Biochemist: The binder covers a mostly helical surface, rich in charged residues, on a tail assembly chaperone from Actinomycetes.

The target sequence is: MSDNRFRVHVGGDLSGNVVVGANNTVTNAPVRLTAGEADDLAALFARLRAQLGAEDDAARAKVDDLEEAITDGEPDLATMESVRNWFGRRMPRLAASVSELILNPVVTKLVGAAGAGLAAEFTRRFGG

The starting antibody Fv is: VH: QVQLQQPGAELVKPGASVKLSCKASGYTFTDAYMHWVKQRPGRGLEWIGRIDPEDGITKYNEKFKSKATLTVDKPSSTAYMQLSSLTSEDSAVYYCARADGDRYSSFDYWGQGTTVTVSS VL: QAVVTQESALTTSPGETVTLTCRSSTGAVADGHYVNWVQEKPDHLFTGLIGGTSNRIPGVPARFSGSLIGNKAALTITGAQTEDEAIYFCALDYRSNHVFGGGTKLTVL

In silico complex, binder last:
């Protein structure tokens, strides 16, 4: 019964497992994000969404897909790649922002924690 | 003249599955999302999910994740929804509705709906 | 899970301005929430009117407008016409999850 008051408010619905503070194990969480890392990831998505207008439903849906692909269970690399490619074709002004989000260290930490096979595939799809 | 063509009716048995079709014409099929919506009398509208025909990526209403499966066939410009393990609660009219991504973010064009009747 | 509430019925007259509202049980319709408006006419004839809270879909008459009023989304018909008699649904979009309201039956007498 630790009375730790560590609380995480995820404004952008960081689905999947989020672990903050005392490094506690979550029931189905193979990965531990610090509060700083969880905040960093939320901020990346907030910045991306801030560049979209109310009428950009398709792009918002792609950002929602990307967030779910990264944070809900094991990272879904096929969806991440599809979203990156979609922005390259349909909204090039945000293509670099999307690529930078995918290559962020928090994302690569989540991928690496899911397994060496997934990490190798991540490198193959996104390079570098 | 965007058109979304759906069969008028399907009669199915409890426990079975049905695959509903929505054939699109009048636009480039892969340029817009396809949504599916359920309507029961007195119950209003329920959003089931959507699919991007370009890459097949789906999003579902949590209520329907184990009920509905969305797919597309690009060559025929046809979207599909399969409903599994049918019960009387699945008796409804089911619509496909388009959302043209960049400028028309809503459910702008609708099919006429398919009436599914689950009968013992 | 949000419940989206609309007036069940409203009556207006030709030429009058009428406002339909759309409220979420989870609080204000705020940033990150977007509201779509759809018209249903007899025999299941559905047509989109407004996307992204205030963006009129091309081809929709200019008398239809969408906005936020206080904590609610609103569809305003400025100068209602007899052909506007229909059922109007709002759909609240949050993070690609859509929730429809119960619909407002608008009568134009």
């Amino acid at each position: 019964m630790s009375d730790n008051r560590f609380r995480v408010h995820v404004g952008g619905d960081l689905s999947g497992n989020v672990v903050v503070g005392a490094n506690n194990t979550v029931t189905n969480a193979p990965v531990r994000l610090t509060a700083g890392e969880a905040d960093d990831l939320a901020a990346l998505f907030a910045r991306l969404r801030a560049q979209l207008g109310a009428e950009d439903d398709a792009a918002r849906a792609k950002v929602d897909d990307l967030e779910e692909a990264i944070t809900d269970g094991e990272p879904d690399l096929a969806t991440m790649e599809s979203v990156r490619n979609w922005f390259g074709r349909r909204m090039p002004r945000l293509a670099a922002s999307v690529s930078e989000l995918i290559l962020n260290p928090v994302v690569t930490k989540l991928v690496g924690a899911a397994g060496a096979g997934l990490a190798a595939e991540f490198t193959r799809r996104f390079g570098g | 003249q965007v058109q979304l063509q759906q069969p008028g009716a399907e009669l199915v048995k409890p426990g079975a599955s049905v695959k509903l079709s929505c054939k699109a014409s009048g636009y480039t099929f892969t340029d817009a999302y396809m949504h599916w919506v359920k309507q029961r009398p007195g119950r209003g509208l329920e959003w089931i999910g959507r699919i991007d025909p370009e890459d097949g990526i789906t999003k579902y209403n949590e209520k329907f994740k184990s009920k509905a499966t969305l797919t597309v066939d690009k060559p025929s410009s046809t979207a599909y929804m399969q409903l599994s393990s049918l019960t009387s609660e699945d008796s409804a009219v089911y619509y496909c509705a388009r959302a043209d991504g960049d400028r028309y973010s809503s459910f702008d064009y609708w099919g006429q709906g398919t009436t599914v009747t689950v009968s013992s | 899970q949000a419940v989206v509430t609309q007036e069940s019925a409203l009556t207006t007259s030709p030429g009058e301005t009428v406002t339909l509202t759309c409220r979420s049980s989870t609080g204000a319709v705020a940033d990150g929430h977007y509201v779509n408006w759809v018209q249903e006419k007899p025999d299941h004839l559905f047509t989109g009117l407004i996307g992204g809270t205030s963006n009129r879909i091309p081809g929709v008459p200019a008398r239809f407008s969408g906005s936020l009023i206080g904590n609610k989304a609103a569809l305003t018909i400025t100068g209602a016409q007899t052909e506007d008699e229909a059922i109007y649904f709002c759909a609240l979009d949050y993070r690609s999850n859509h929730v429809f309201g119960g619909g407002t039956k608008l009568t134009v007498l």

How are its variants compared?

Structural biologist: Each is made from, and judged against, the best design so far, the reference. All structures and effects on binding come from computation, not experiment. Numbering runs sequentially along each chain.

Biochemist: Is the variant with heavy-chain I to P at position 57, heavy-chain K to N at 59 and light-chain Y to E at 34 a poorer binder than the start?

Structural biologist: Yes, it is predicted to be far poorer. In the start, heavy-chain I57 rests against target D65 and T79, heavy-chain K59 pairs with target E68, and light-chain Y34 lies against target R60. The variant cannot be placed reliably, so losing those contacts is only a possible cause.

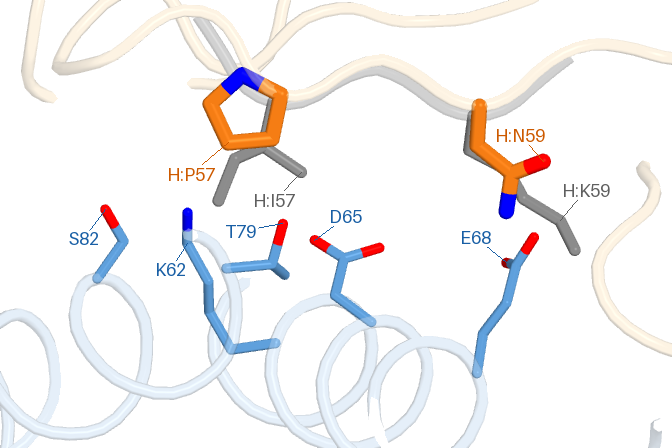
Heavy-chain I to P at 57 and K to N at 59, overlaid on the earlier pose, with old side chains gray, new ones orange and target K62, D65, E68, T79 and S82 blue. Here and below, any dashes link polar atoms that lie close in one sampled model; a bond that most other predictions lack is treated as absent in the text.

Biochemist: Does heavy-chain S to G at position 105, with light-chain I to V at 57, cost us any binding?

Structural biologist: No, it gains predicted binding and becomes the reference. The serine's hydrogen bond to target D57 goes, but heavy-chain G101 now bonds to that residue backbone to backbone. Light-chain position 57 has no lasting contact either way. Glycine may let the loop settle closer, though neither substitution is tested alone.

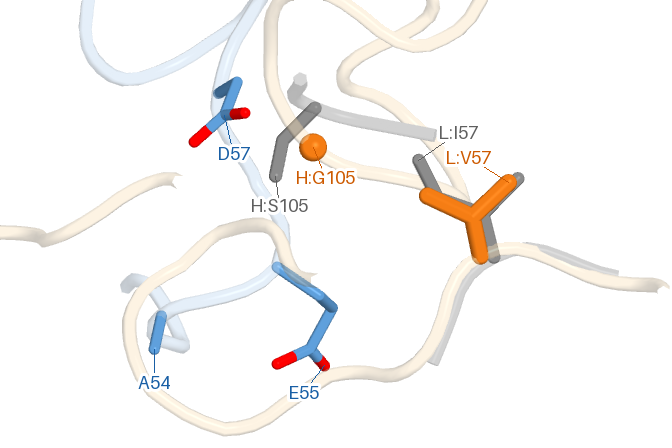
Heavy-chain S to G at 105 and light-chain I to V at 57, with target A54, E55 and D57.

Biochemist: Do heavy-chain D to Y at position 52, I to N at 57 and D to E at 102 tend to improve or spoil binding?

Structural biologist: They spoil it badly in the prediction. In the reference, heavy-chain D52 forms a salt bridge with target K62, heavy-chain I57 meets target D65, and heavy-chain D102 only grazes the surface. Losing the charge pair may matter, but there is no trustworthy pose to inspect.

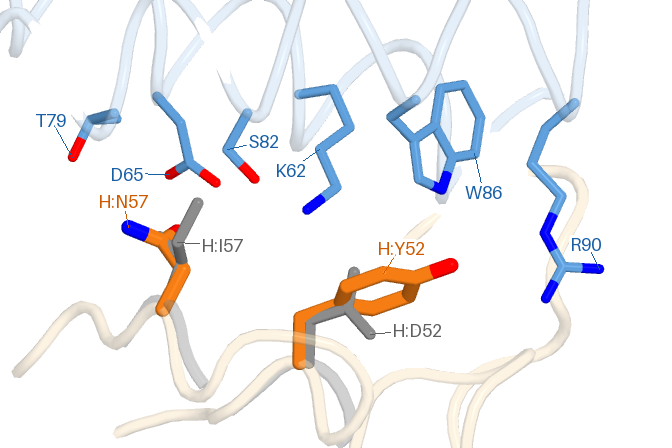
Heavy-chain I to N at 57 and D to Y at 52, overlaid on the earlier pose near target K62, D65 and T79.

Biochemist: Does heavy-chain G to S at position 105, with light-chain N to T at 97, enhance binding?

Structural biologist: No, it sharply reduces computed binding. Like the glycine, the restored serine only brushes target D57, and light-chain position 97 engages nothing consistently before or after. The contacts don't explain the drop.

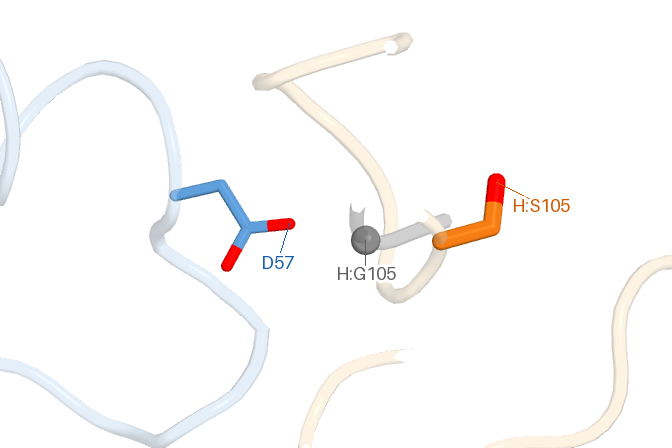
Heavy-chain G to S at 105, beside target D57.

Biochemist: Is the variant with heavy-chain D to T at position 102 and G to Y at 105 a poorer binder?

Structural biologist: Yes, a far poorer one by prediction, with no dependable pose. Both original residues make only glancing contact, around target E55, D57 and A58. I suspect a tyrosine ring is hard to fit where the two backbones approach.

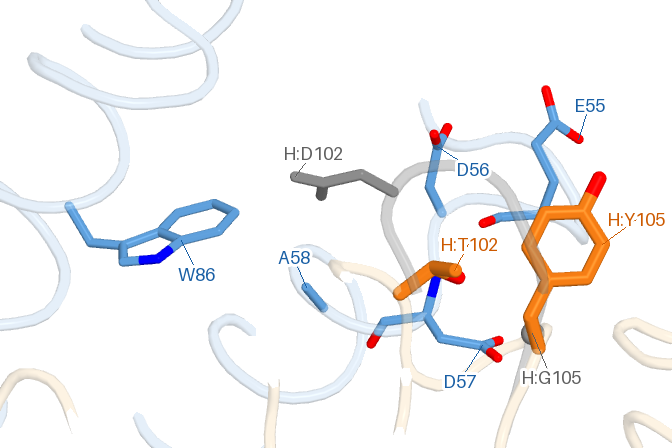
Heavy-chain D to T at 102 and G to Y at 105, overlaid on the earlier pose near target E55, D57 and A58.

Biochemist: Does heavy-chain Y to F at position 33 cost us anything?

Structural biologist: No, modelled binding improves, and this is the new reference. The hydroxyl's hydrogen bond to the backbone of target A58 disappears, while the ring still sits against target A58, A61 and K62. Two alanines and a lysine's hydrocarbon stem apparently suit a nonpolar ring better.

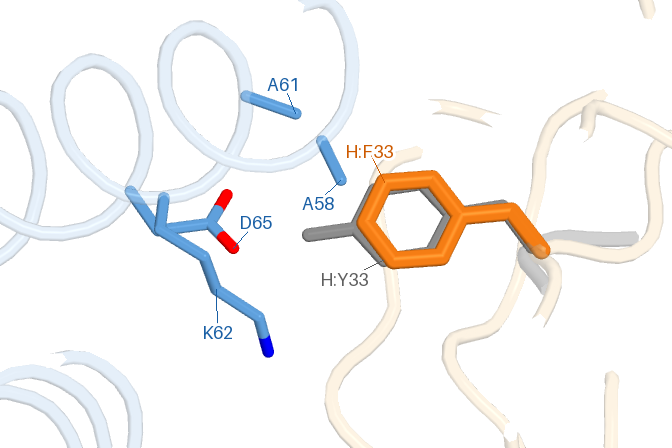
Heavy-chain Y to F at 33, with target A58, A61 and K62.

Biochemist: Do heavy-chain D to S at position 31, heavy-chain E to Y at 54 and light-chain R to V at 95 improve or spoil binding?

Structural biologist: They are expected to spoil it severely. Heavy-chain D31 pairs with target R90, and heavy-chain E54 with target R89 and R90, which neutral replacements cannot do. Light-chain R95 lies against target D64 and the like-charged R49. Any relief of that repulsion seems insufficient, although the variant's placement is uncertain.

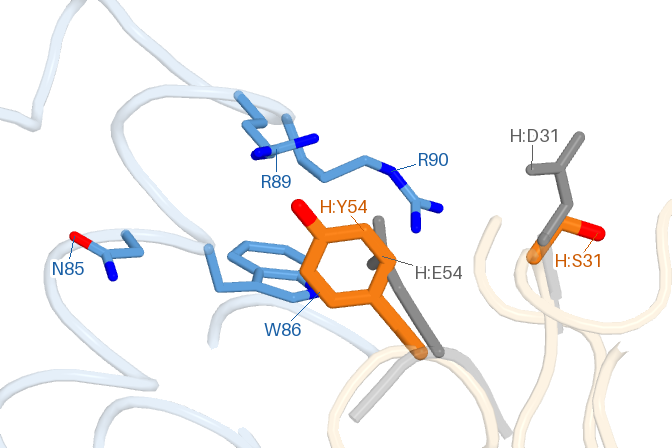
Heavy-chain E to Y at 54 and D to S at 31, with target W86, R89 and R90.

Biochemist: Does the variant with heavy-chain D to T at position 55 and I to L at 57 enhance binding?

Structural biologist: No, predicted binding falls steeply. The aspartate forms a salt bridge with target K62 and a hydrogen bond with target S82, whereas threonine merely skims the latter. Leucine shifts the packing from target T79 to D65, and target R90 trades heavy-chain E54 for heavy-chain D102. The aspartate's lost bonds plausibly contribute.

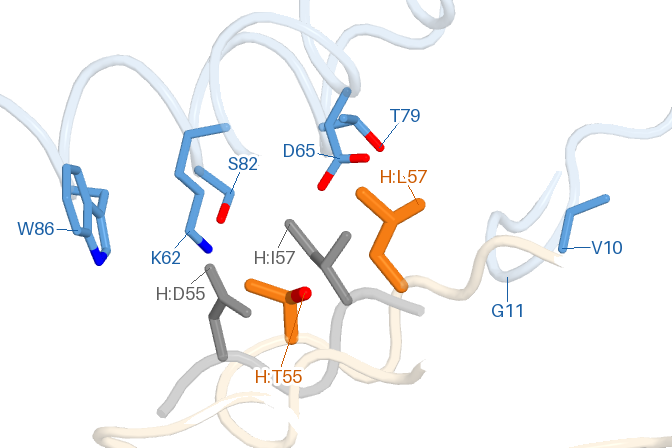
Heavy-chain I to L at 57 and D to T at 55, with target K62, D65, T79 and S82.

Biochemist: Do heavy-chain Y to G at position 104, heavy-chain S to G at 106 and light-chain N to M at 55 make a poorer binder?

Structural biologist: No, a better one as modelled, and it becomes the reference. The tyrosine hardly reached target D57, while its replacement hydrogen-bonds to target E55 backbone to backbone. Methionine packs against target A54 and E55, where asparagine had no stable contact. Heavy-chain position 106 stays unengaged. A more flexible loop and added packing may together outweigh a new, unfavorable approach of light-chain D93 to target D57.

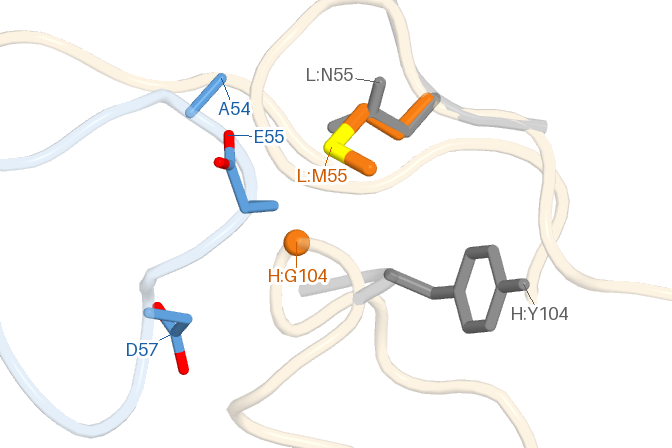
Heavy-chain Y to G at 104 and light-chain N to M at 55, with target A54, E55 and D57.

Biochemist: Does heavy-chain D to N at position 102 cost any binding?

Structural biologist: No, predicted binding roughly holds, and the reference stays. Either side chain just brushes target E55, so the charge here seems dispensable.

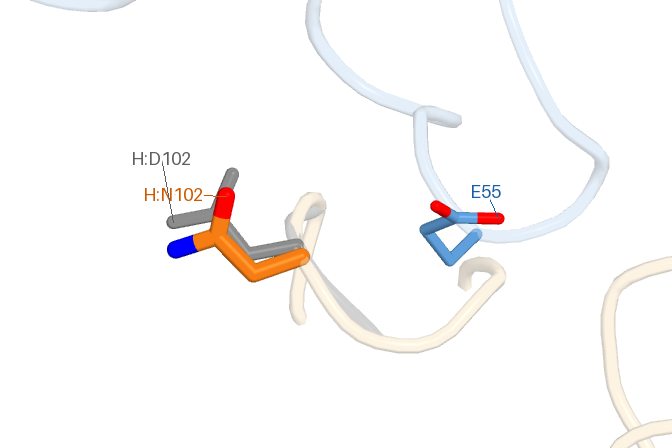
Heavy-chain D to N at 102, beside target E55.

Biochemist: Do heavy-chain F to L at position 33, heavy-chain G to R at 101 and light-chain S to Y at 96 tend to improve or spoil binding?

Structural biologist: They greatly spoil computed binding. Leucine loses the ring's snug fit on target A58, A61 and K62. Arginine keeps glycine's backbone bonds and reaches target W86, but brings positive charge near target R90. Tyrosine lies against target D64 and E68 without serine's hydrogen bonds to D64. Any of these could contribute.

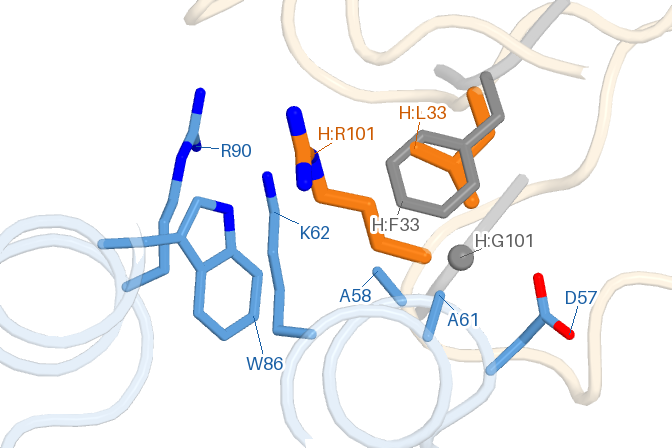
Heavy-chain G to R at 101 and F to L at 33, with target A58, A61, W86 and R90.

Biochemist: Does heavy-chain D to E at position 31, with light-chain S to D at 96, enhance binding?

Structural biologist: No, it reduces predicted binding. The longer glutamate loses the salt bridge to target R90. The new aspartate meets target A61 and keeps the backbone hydrogen bond to target D64, but loses serine's other one, probably because a carboxylate cannot donate it. A new salt bridge from light-chain R95 to target E67 apparently fails to compensate.

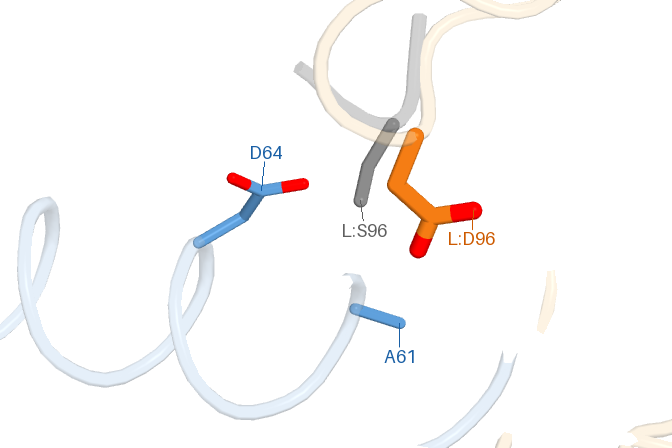
Light-chain S to D at 96, with target A61 and D64.

Biochemist: Is the variant with heavy-chain R to Y at position 50 and G to V at 105 a poorer binder?

Structural biologist: Yes, much poorer in the model. Arginine's salt bridge to target D65 becomes a hydrogen bond, and valine loses glycine's slight touch on target D57. Backbone bonds from heavy-chain G101 to target A58 and heavy-chain R103 to target E55 also vanish, suggesting a displaced loop.

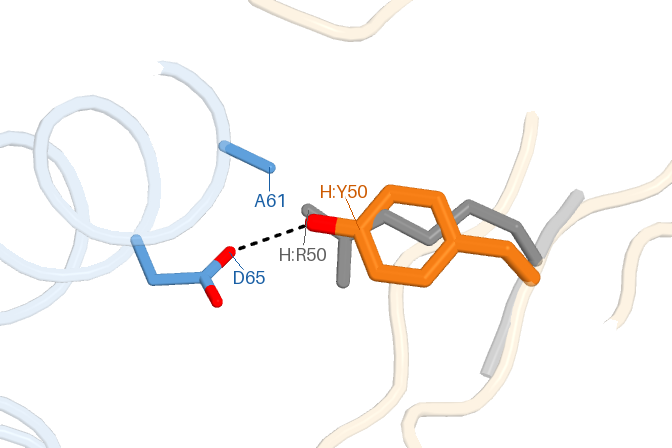
Heavy-chain R to Y at 50, with target A61 and D65.

Biochemist: Do heavy-chain D to S at position 31, heavy-chain D to N at 52 and light-chain S to R at 96 cost us anything?

Structural biologist: Yes, much of the predicted binding is lost, and the antibody sits differently. The aspartates' salt bridges to target R90 and K62 are gone. Where serine bonded to target D64, arginine pairs with target E68 and D76. Removing several anchors together may explain the move.

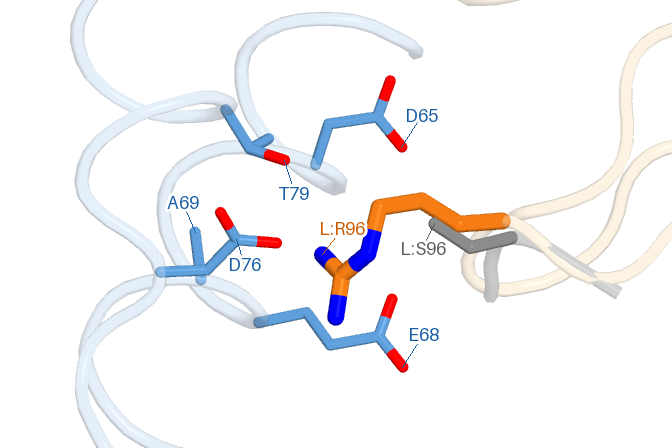
Light-chain S to R at 96, with the old binder overlaid on the new pose near target E68 and D76.

Biochemist: Do heavy-chain E to Y at position 54, heavy-chain D to F at 102 and light-chain R to D at 95 improve or spoil binding?

Structural biologist: They are predicted to spoil it. Tyrosine leans on target R89 but gives up the salt bridges to it and target R90. Phenylalanine adds packing on target W86 and R90, while light-chain D95 loses arginine's packing on target R49 and D64. Heavy-chain R50 also nears the like-charged target K62. The aromatic contacts seem not to repay these losses.

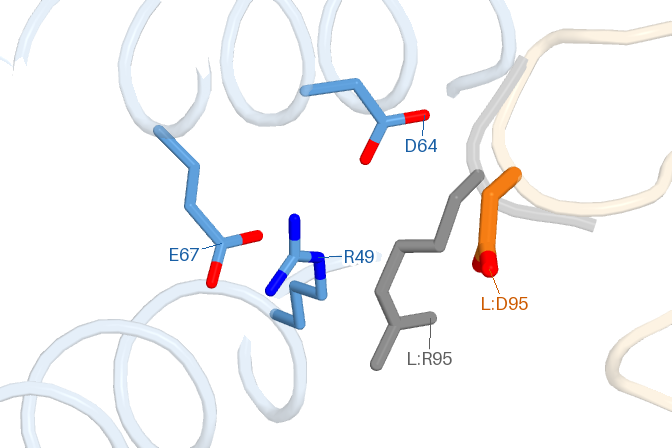
Light-chain R to D at 95, with target R49, D64 and E67.

Biochemist: Which design is best overall?

Structural biologist: The current reference: VH: QVQLQQPGAELVKPGASVKLSCKASGYTFTDAFMHWVKQRPGRGLEWIGRIDPEDGITKYNEKFKSKATLTVDKPSSTAYMQLSSLTSEDSAVYYCARADGDRGGGFDYWGQGTTVTVSS VL: QAVVTQESALTTSPGETVTLTCRSSTGAVADGHYVNWVQEKPDHLFTGLIGGTSMRVPGVPARFSGSLIGNKAALTITGAQTEDEAIYFCALDYRSNHVFGGGTKLTVL

It carries heavy-chain Y to F at 33, Y to G at 104 and S to G at 105 and 106, plus light-chain N to M at 55 and I to V at 57. It is predicted to bind far better than the start, with a confidently modelled interface.

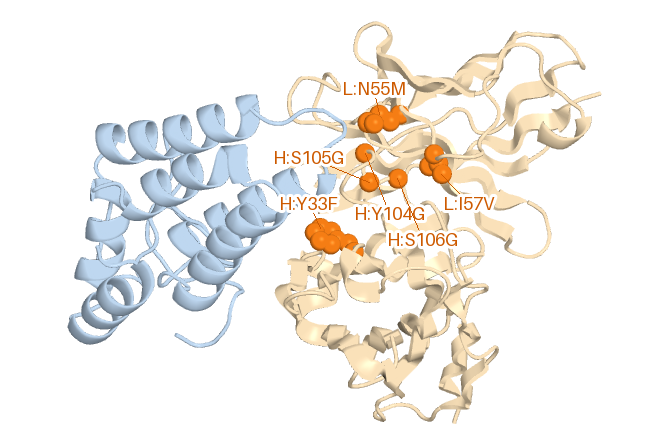
The whole final complex, with the target pale blue, the binder pale orange and side chains that differ from the start as orange spheres.

Biochemist: So what does this target want from a binder?

Structural biologist: The predictions favor matched charges: heavy-chain D31 and E54 facing the target's R89 and R90 patch, heavy-chain D52 and D55 around target K62, and heavy-chain R50 and K59 opposite target D65 and E68. They favor phenylalanine at heavy-chain 33, the only gain traced to a single substitution, and a small hydrogen-bond donor at light-chain 96. Heavy-chain I57 and light-chain Y34, M55 and R95 supply packing, while a glycine-rich heavy-chain loop from 101 to 106 meets the backbone of target E55, D57 and A58.

They disfavor removing those salt bridges, enlarging heavy-chain G105 or replacing light-chain S96. These warnings come from combined substitutions, so each position's share remains an inference.